The target was an 8-oxo-dGTP diphosphatase from Spirochaetota, and the binder was a nanobody.

Target sequence: MNINSKVRYISAGLLIKDRKVLVALRKEKLWEFPGGKLESDENNESALIREFQEEMSIAVKPVEEVASVEIDNNDNSVDIFIFILVTGDPAGIQLKVHSEYKFVSIDELRNLELCVPDKILINDNVEALKKYID

Starting nanobody: QVQLQESGGGLVQAGGSLRLSCAVSGSTVSLYVMDWYRQAPGKQRELVASLFSSGKTNYADSVKGRFTITRDNAKNTVYLQMNSLKPEDTAVYYCHALPKGVIIRGSNLNYWGQGTQVTVSS

Predicted structure:
Amino acid sequence: MNINSKVRYISAGLLIKDRKVLVALRKEKLWEFPGGKLESDENNESALIREFQEEMSIAVKPVEEVASVEIDNNDNSVDIFIFILVTGDPAGIQLKVHSEYKFVSIDELRNLELCVPDKILINDNVEALKKYID
Amino acid sequence: QVQLQESGGGLVQAGGSLRLSCAVSGSTVSLYVMDWYRQAPGKQRELVASLFSSGKTNYADSVKGRFTITRDNAKNTVYLQMNSLKPEDTAVYYCHALPKGVIIRGSNLNYWGQGTQVTVSS
Repeated sequence: MNINSKVRYISAGLLIKDRKVLVALRKEKLWEFPGGKLESDENNESALIREFQEEMSIAVKPVEEVASVEIDNNDNSVDIFIFILVTGDPAGIQLKVHSEYKFVSIDELRNLELCVPDKILINDNVEALKKYID
Repeated sequence: QVQLQESGGGLVQAGGSLRLSCAVSGSTVSLYVMDWYRQAPGKQRELVASLFSSGKTNYADSVKGRFTITRDNAKNTVYLQMNSLKPEDTAVYYCHALPKGVIIRGSNLNYWGQGTQVTVSS
């Protein structure tokens, strides 16, 4: 048994506007909440601020941690996703990585082809998420 | 409400061993990512070991091969077995728990114990 698994920490942002949440389309044609891996000397909040600037060209302010998702990968690695509520002005969005973005309701999220961690978050937590969005 | 209580710290000679315990109340320990952190005087708190809900583990390079994190589900307790202790392991050790899923708005995603002092003398 390998007693030291590889671990990656990822922060993802929930940017709310008018009871809808920002999702962005990856090149693989899967929707996600924007975010990315922590770099050295970063915490979840600083990583997320950097990722929104890099990926969407906007400044965001982290407000509160909403959720975590553990992905147990078959290659003896673990991904830990931390989902954080953020505020920011979406009027300035310019995509650098994603092909498309939109704001969707929780009900619309259930019908999107989501990346695995985002799908896990939605499938198990719809009612709890509505309290953050609605 | 999840609560974490550490025990098992103390003074030990270099080369010795200690086992820290973290008793979890208010929830089931296997549902969490359980971590040990430590903080030496004048330094930032650092992650020492993680035990994921899946059972997988990860260790900081500075303790790999010397420290072992384990879980006893029947006692709802996490342990940190510390062997071959060095003076640089001297720190307050904190138990930490990360829940999975969406938390109630306004609550905390991170649960911390109060800490237990480990002092390793040369």

The site covered the target's N-terminal stretch, strands including residues 65 to 70, and a neighbouring helix bearing A128 and Y132. The nanobody met it mainly through CDR2 and CDR3. Numbering is sequential along each chain.

All structures and binding effects here were computed, not measured. Each round edited the baseline, the best nanobody so far.

## Round 1: position 98

The edit was L to R at position 98, where the CDR3 leucine rested against the target's S68 and I82. In the model, it seemed to hurt binding badly. No reliable pose emerged, perhaps because a long, charged side chain suited this partly greasy spot poorly.

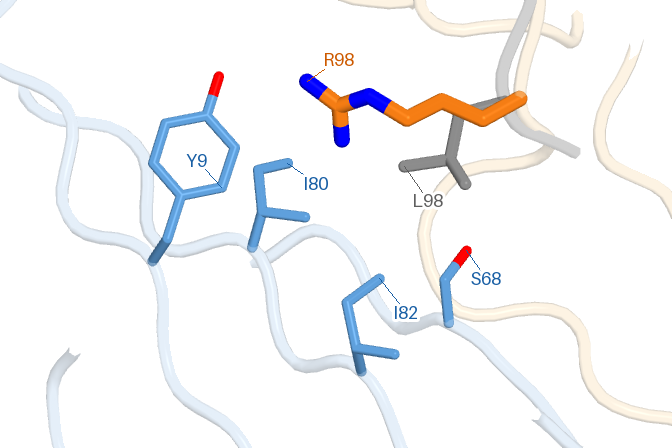
L to R at position 98, overlaid on the earlier pose, with the old side chain gray, the new one orange and target residues Y9, S68, I80 and I82 blue. These views use one predicted model apiece and draw its polar contacts as dashes; the description keeps to bonds found in a majority of the models.

## Round 2: positions 53, 100 and 103

The edits were S to T at position 53, K to I at position 100 and I to V at position 103. S53 hydrogen-bonded to the target's E70, K100 leaned on E70, and I103 made backbone bonds to the target's V66 and Y132.

Together, they appeared to raise predicted affinity, and all were carried forward. T53 and V103 kept the old bonds, T53 added packing against E70, and I100 spread across the target's S68, V69 and E70. Extra packing may have outweighed a lost bond from the binder's V102 to the target's N125, but no single edit could be credited.

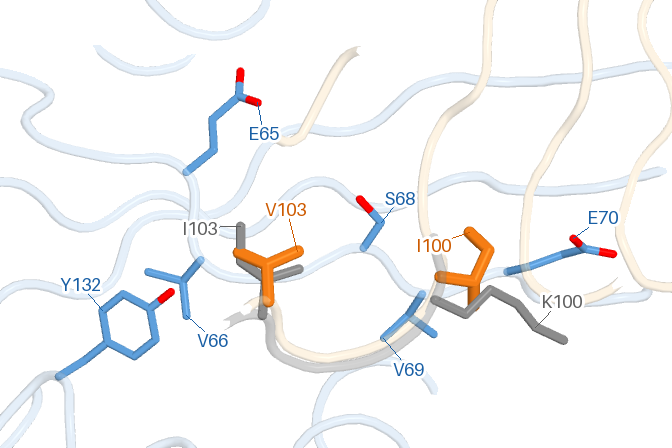
I to V at position 103 and K to I at position 100, near target residues V66, S68, V69, E70 and Y132.

## Round 3: position 52

F to E at position 52 replaced a CDR2 ring lying on the target's V7, V78 and I80. By the model's reckoning, the variant bound far more weakly than the baseline. The pose changed, leaving E52 hydrogen-bonded to the target's N123 and near the like-charged D124. The hydrophobic patch probably needed a nonpolar partner.

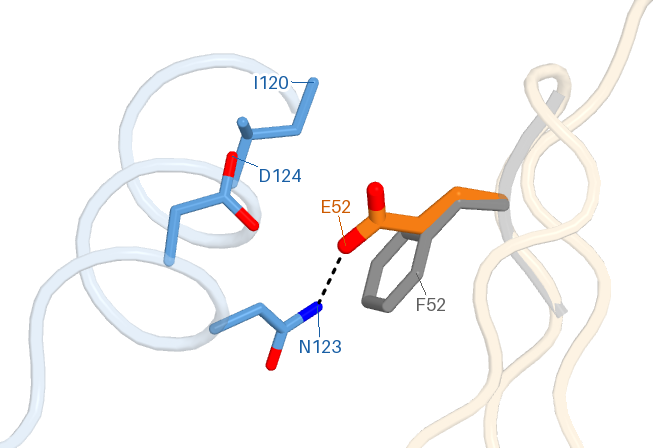
F to E at position 52, with the old binder overlaid on the new pose, near target residues I120, N123 and D124.

## Round 4: position 103

V to M at position 103 changed the residue whose backbone paired with the target's V66 and bonded to Y132. This seemed to hurt predicted binding. M103 still touched V66 and reached the target's N125, A128, L129 and Y132, but the V66 pairing was gone. Branched valine may have held a strand shape better than flexible methionine.

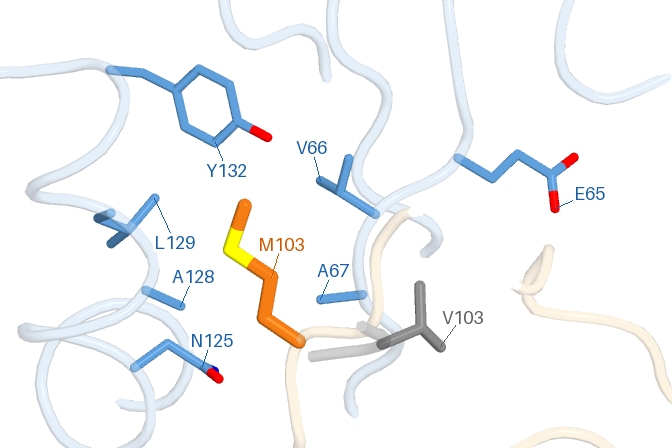
V to M at position 103, with target residues V66, N125, A128, L129 and Y132.

## Round 5: position 101

Next came G to N at position 101, where glycine paired backbone to backbone with the target's S68. Computed affinity came out much lower. The nanobody sat differently, with N101 only grazing the target's N73. The original pairing may have required glycine's small size or flexibility.

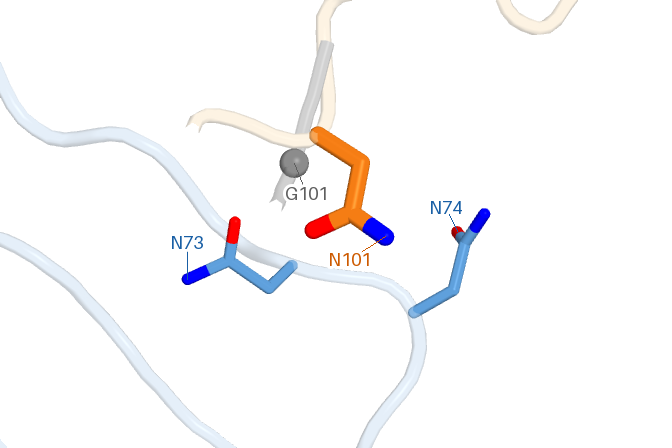
G to N at position 101, with the old binder overlaid on the new pose, near target residues N73 and N74.

## Round 6: position 54

S to R at position 54 replaced a serine that bonded to the target's E70 through backbone and side chain, and touched D72. The model judged this variant a stronger binder, and it became the baseline. R54 kept the backbone bond and the D72 contact, but not the side-chain bond. Positive charge plausibly suited these acidic neighbours, although no salt bridge appeared.

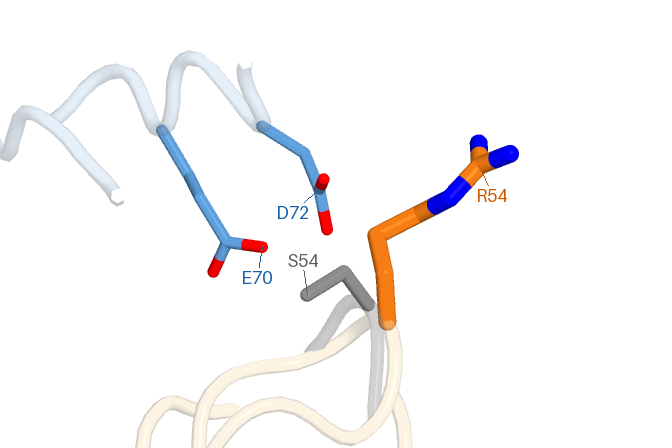
S to R at position 54, beside target residues E70 and D72.

## Round 7: position 101

G to F at position 101 revisited the glycine paired with the target's S68. Predicted binding suffered heavily, and the model could not place the nanobody with confidence. As with asparagine, a side chain here probably disrupted the close backbone approach.

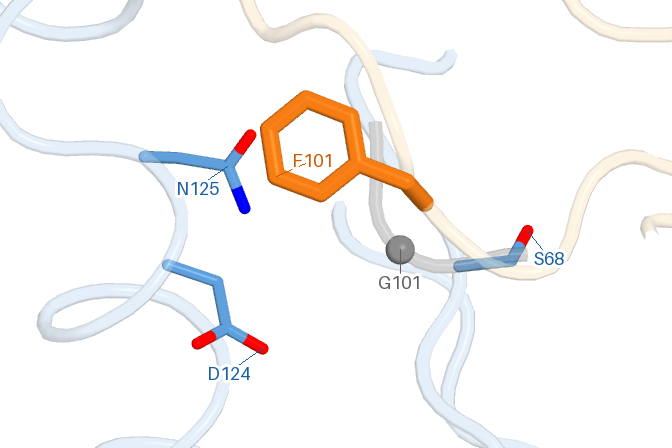
G to F at position 101, overlaid on the earlier pose, near target residues S68, D124 and N125.

## Round 8: position 104

The edit was I to P at position 104. In this baseline, I104 was the CDR3 residue paired with the backbone of the target's V66. The change appeared to leave computed affinity far lower. P104 held no lasting contact, and the binder's V103 lost the target's N125 and L129. Proline lacks a backbone NH, though losing isoleucine's side chain may have mattered as much.

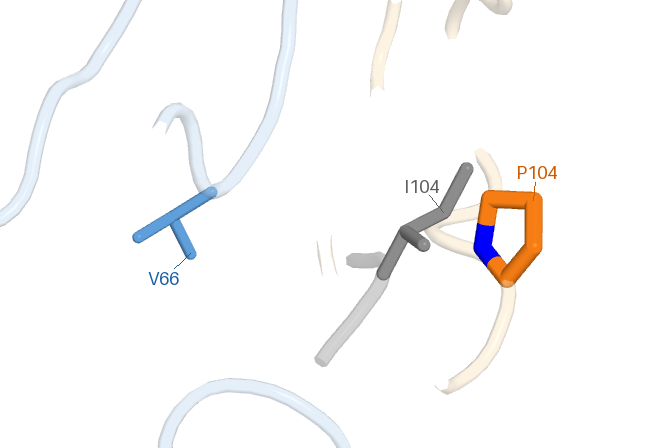
I to P at position 104, near the target's V66.

## Round 9: positions 52, 98 and 110

This round combined F to V at position 52, L to N at position 98 and N to R at position 110. F52 covered the target's V7, V78 and I80, L98 touched its S68 and I82, and N110 bonded to its E65.

The variant was predicted to bind far more weakly, and had no dependable pose. Losing hydrophobic coverage at 52 and 98 would fit earlier rounds, but the blame could not be divided.

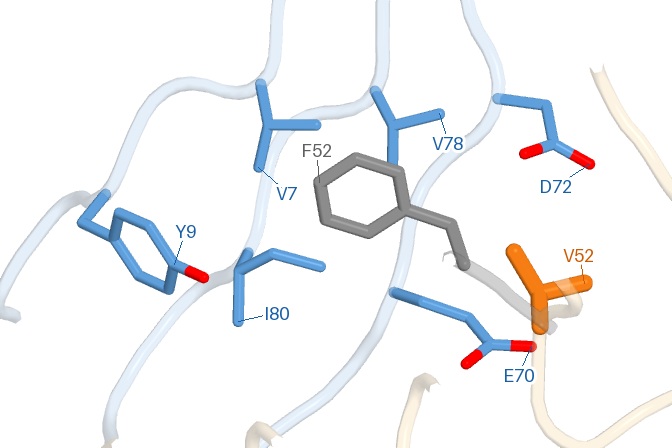
F to V at position 52, among target residues including V7, V78 and I80.

## Round 10: positions 98, 105 and 109

The edits were L to I at position 98, R to W at position 105 and L to M at position 109. L98 met the target's S68 and I82, R105 lay against its Y132, and L109 covered its E65, V66 and A67.

In the model, the combination seemed very harmful to binding. No trustworthy pose remained. All three replacements were hydrophobic, so greasiness alone was apparently insufficient, though the culprit was unknown.

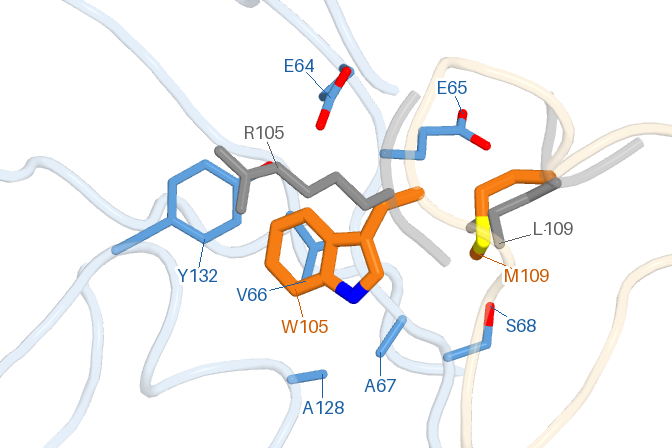
R to W at position 105 and L to M at position 109, near target residues E65, V66, A67 and Y132.

## Round 11: position 54

R to H at position 54 replaced the arginine that touched the target's D72 and made a backbone bond to E70. Predicted affinity fell. H54 kept both contacts and added a side-chain bond to E70, much like the original serine. Histidine is mostly neutral, which again suggested that charge mattered more than this bond.

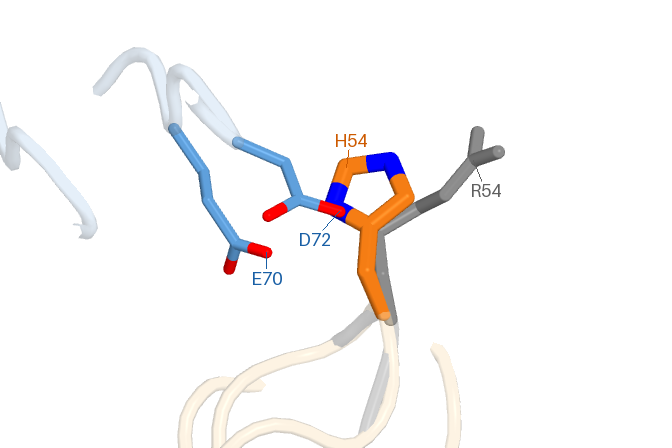
R to H at position 54, beside target residues E70 and D72.

## Round 12: position 104

I to T at position 104 changed the residue paired with the target's V66. By the model's estimate, this was a much weaker binder, with no settled pose. Threonine retains the backbone NH, so isoleucine's nonpolar bulk may have helped shape the loop.

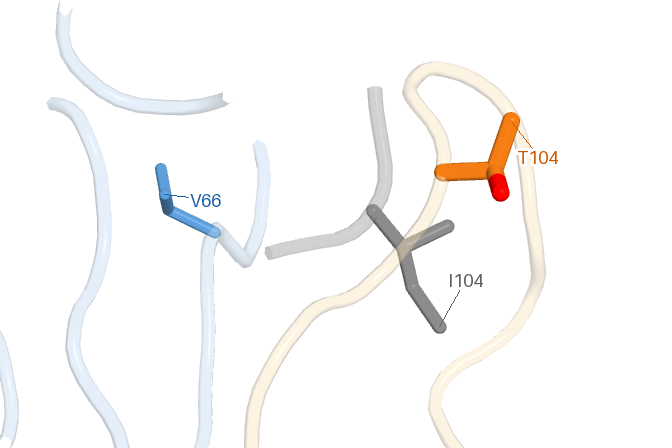
I to T at position 104, near the target's V66.

## Round 13: position 102

V to Q at position 102 replaced a valine that, in this baseline, only brushed the target's V66, A67, S68 and N125. The edit seemed to damage predicted binding severely, and the pose became uncertain. Those light contacts explained little, though a longer, polar side chain may have fitted poorly between strand and helix.

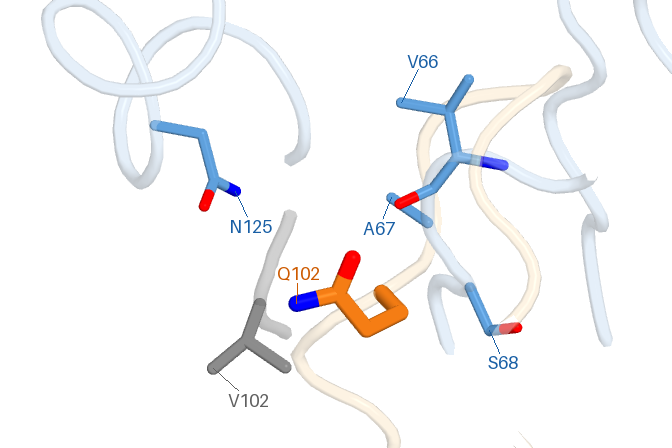
V to Q at position 102, overlaid on the earlier pose, near target residues V66, A67, S68 and N125.

## Round 14: position 99

P to F at position 99 replaced a proline in faint contact with the target's S68. Computed affinity rose, and this became the baseline.

F99 made a backbone bond to S68, and the binder's V102 settled against the target's A67, N125 and A128. Meanwhile, the binder's L98 and I100 lost their packing with S68, and V103 lost its bond to N125. The ring itself showed no target contact, so the gain probably came from reshaping CDR3.

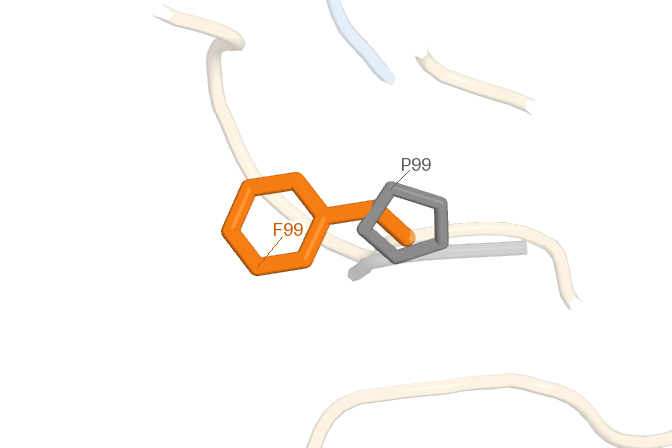
P to F at position 99, with no target residue close enough to be drawn.

## Round 15: position 110

N to A at position 110 changed an asparagine hydrogen-bonded to the target's E65. The model rated the variant about as good a binder as the baseline, which stayed. A110 made no persistent contact, suggesting that the bond contributed little.

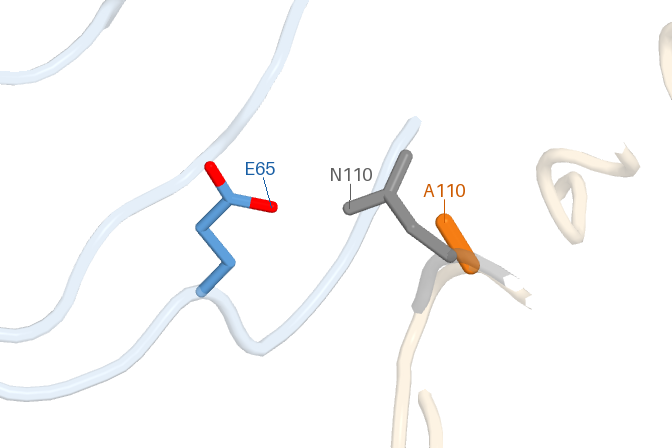
N to A at position 110, near the target's E65.

## Round 16: position 104

I to H at position 104 replaced an isoleucine that by now only skimmed the target's Y132. This seemed to hurt predicted binding. H104 found no stable partner, and backbone bonds were lost from the binder's R54 to the target's E70 and from V103 to Y132. An indirect effect on loop shape would fit all three replacements here.

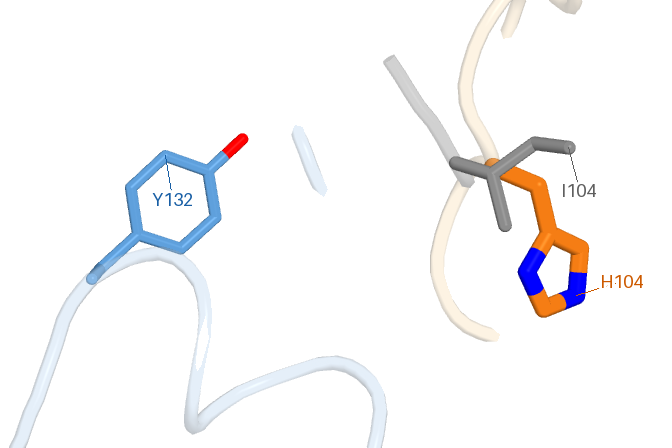
I to H at position 104, near the target's Y132.

## Round 17: position 50

S to F at position 50 enlarged a CDR2 residue that hardly reached the target's Y9. Modelled affinity ended up far lower. F50 pressed against the target's V7 and Y9, but the binder's R54 lost E70 and D72, and K56 lost its bond to the target's S77. The ring may have wedged CDR2 away.

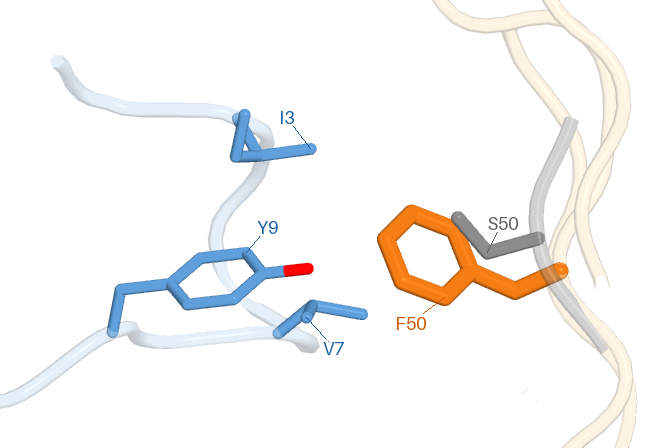
S to F at position 50, with target residues I3, V7 and Y9.

## What this target wants

The best design came from round 14 and was predicted to bind far better than the start, with a confidently modelled interface. It carried T53, R54, F99, I100 and V103.

Final nanobody: QVQLQESGGGLVQAGGSLRLSCAVSGSTVSLYVMDWYRQAPGKQRELVASLFTRGKTNYADSVKGRFTITRDNAKNTVYLQMNSLKPEDTAVYYCHALFIGVVIRGSNLNYWGQGTQVTVSS

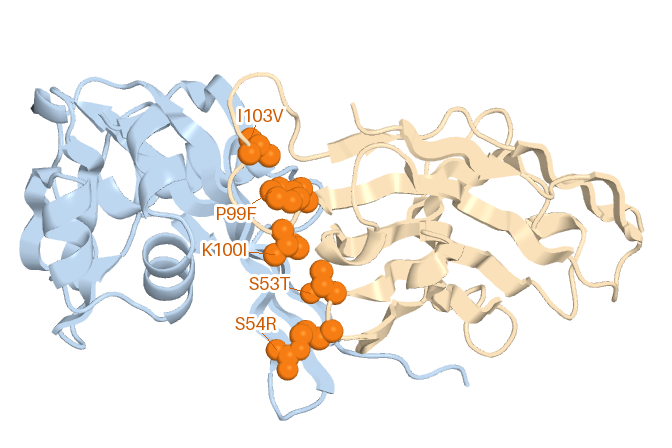
The final complex, with the target pale blue, the binder pale orange and the changed side chains as orange spheres.

In CDR2, the predictions favored F52 on the target's hydrophobic V7, V78 and I80, and a positive residue at 54 near its E70 and D72. The binder's T53 bonded to E70, K56 formed a salt bridge with D72, and residues 57 to 59 held the target's N-terminal stretch, though none was tested alone.

In CDR3, they favored backbone pairing with the target's strand: glycine at 101 opposite S68, and valine over methionine at 103 opposite V66. They also preferred nonpolar L98 against the target's I82, compact V102 against its helix, isoleucine at 104 and phenylalanine over proline at 99. Position 110 tolerated alanine.

The predictions argued against charge at 52 or 98, a side chain at 101, a long polar residue at 102, and bulk at 50, where new contacts came at the cost of established ones.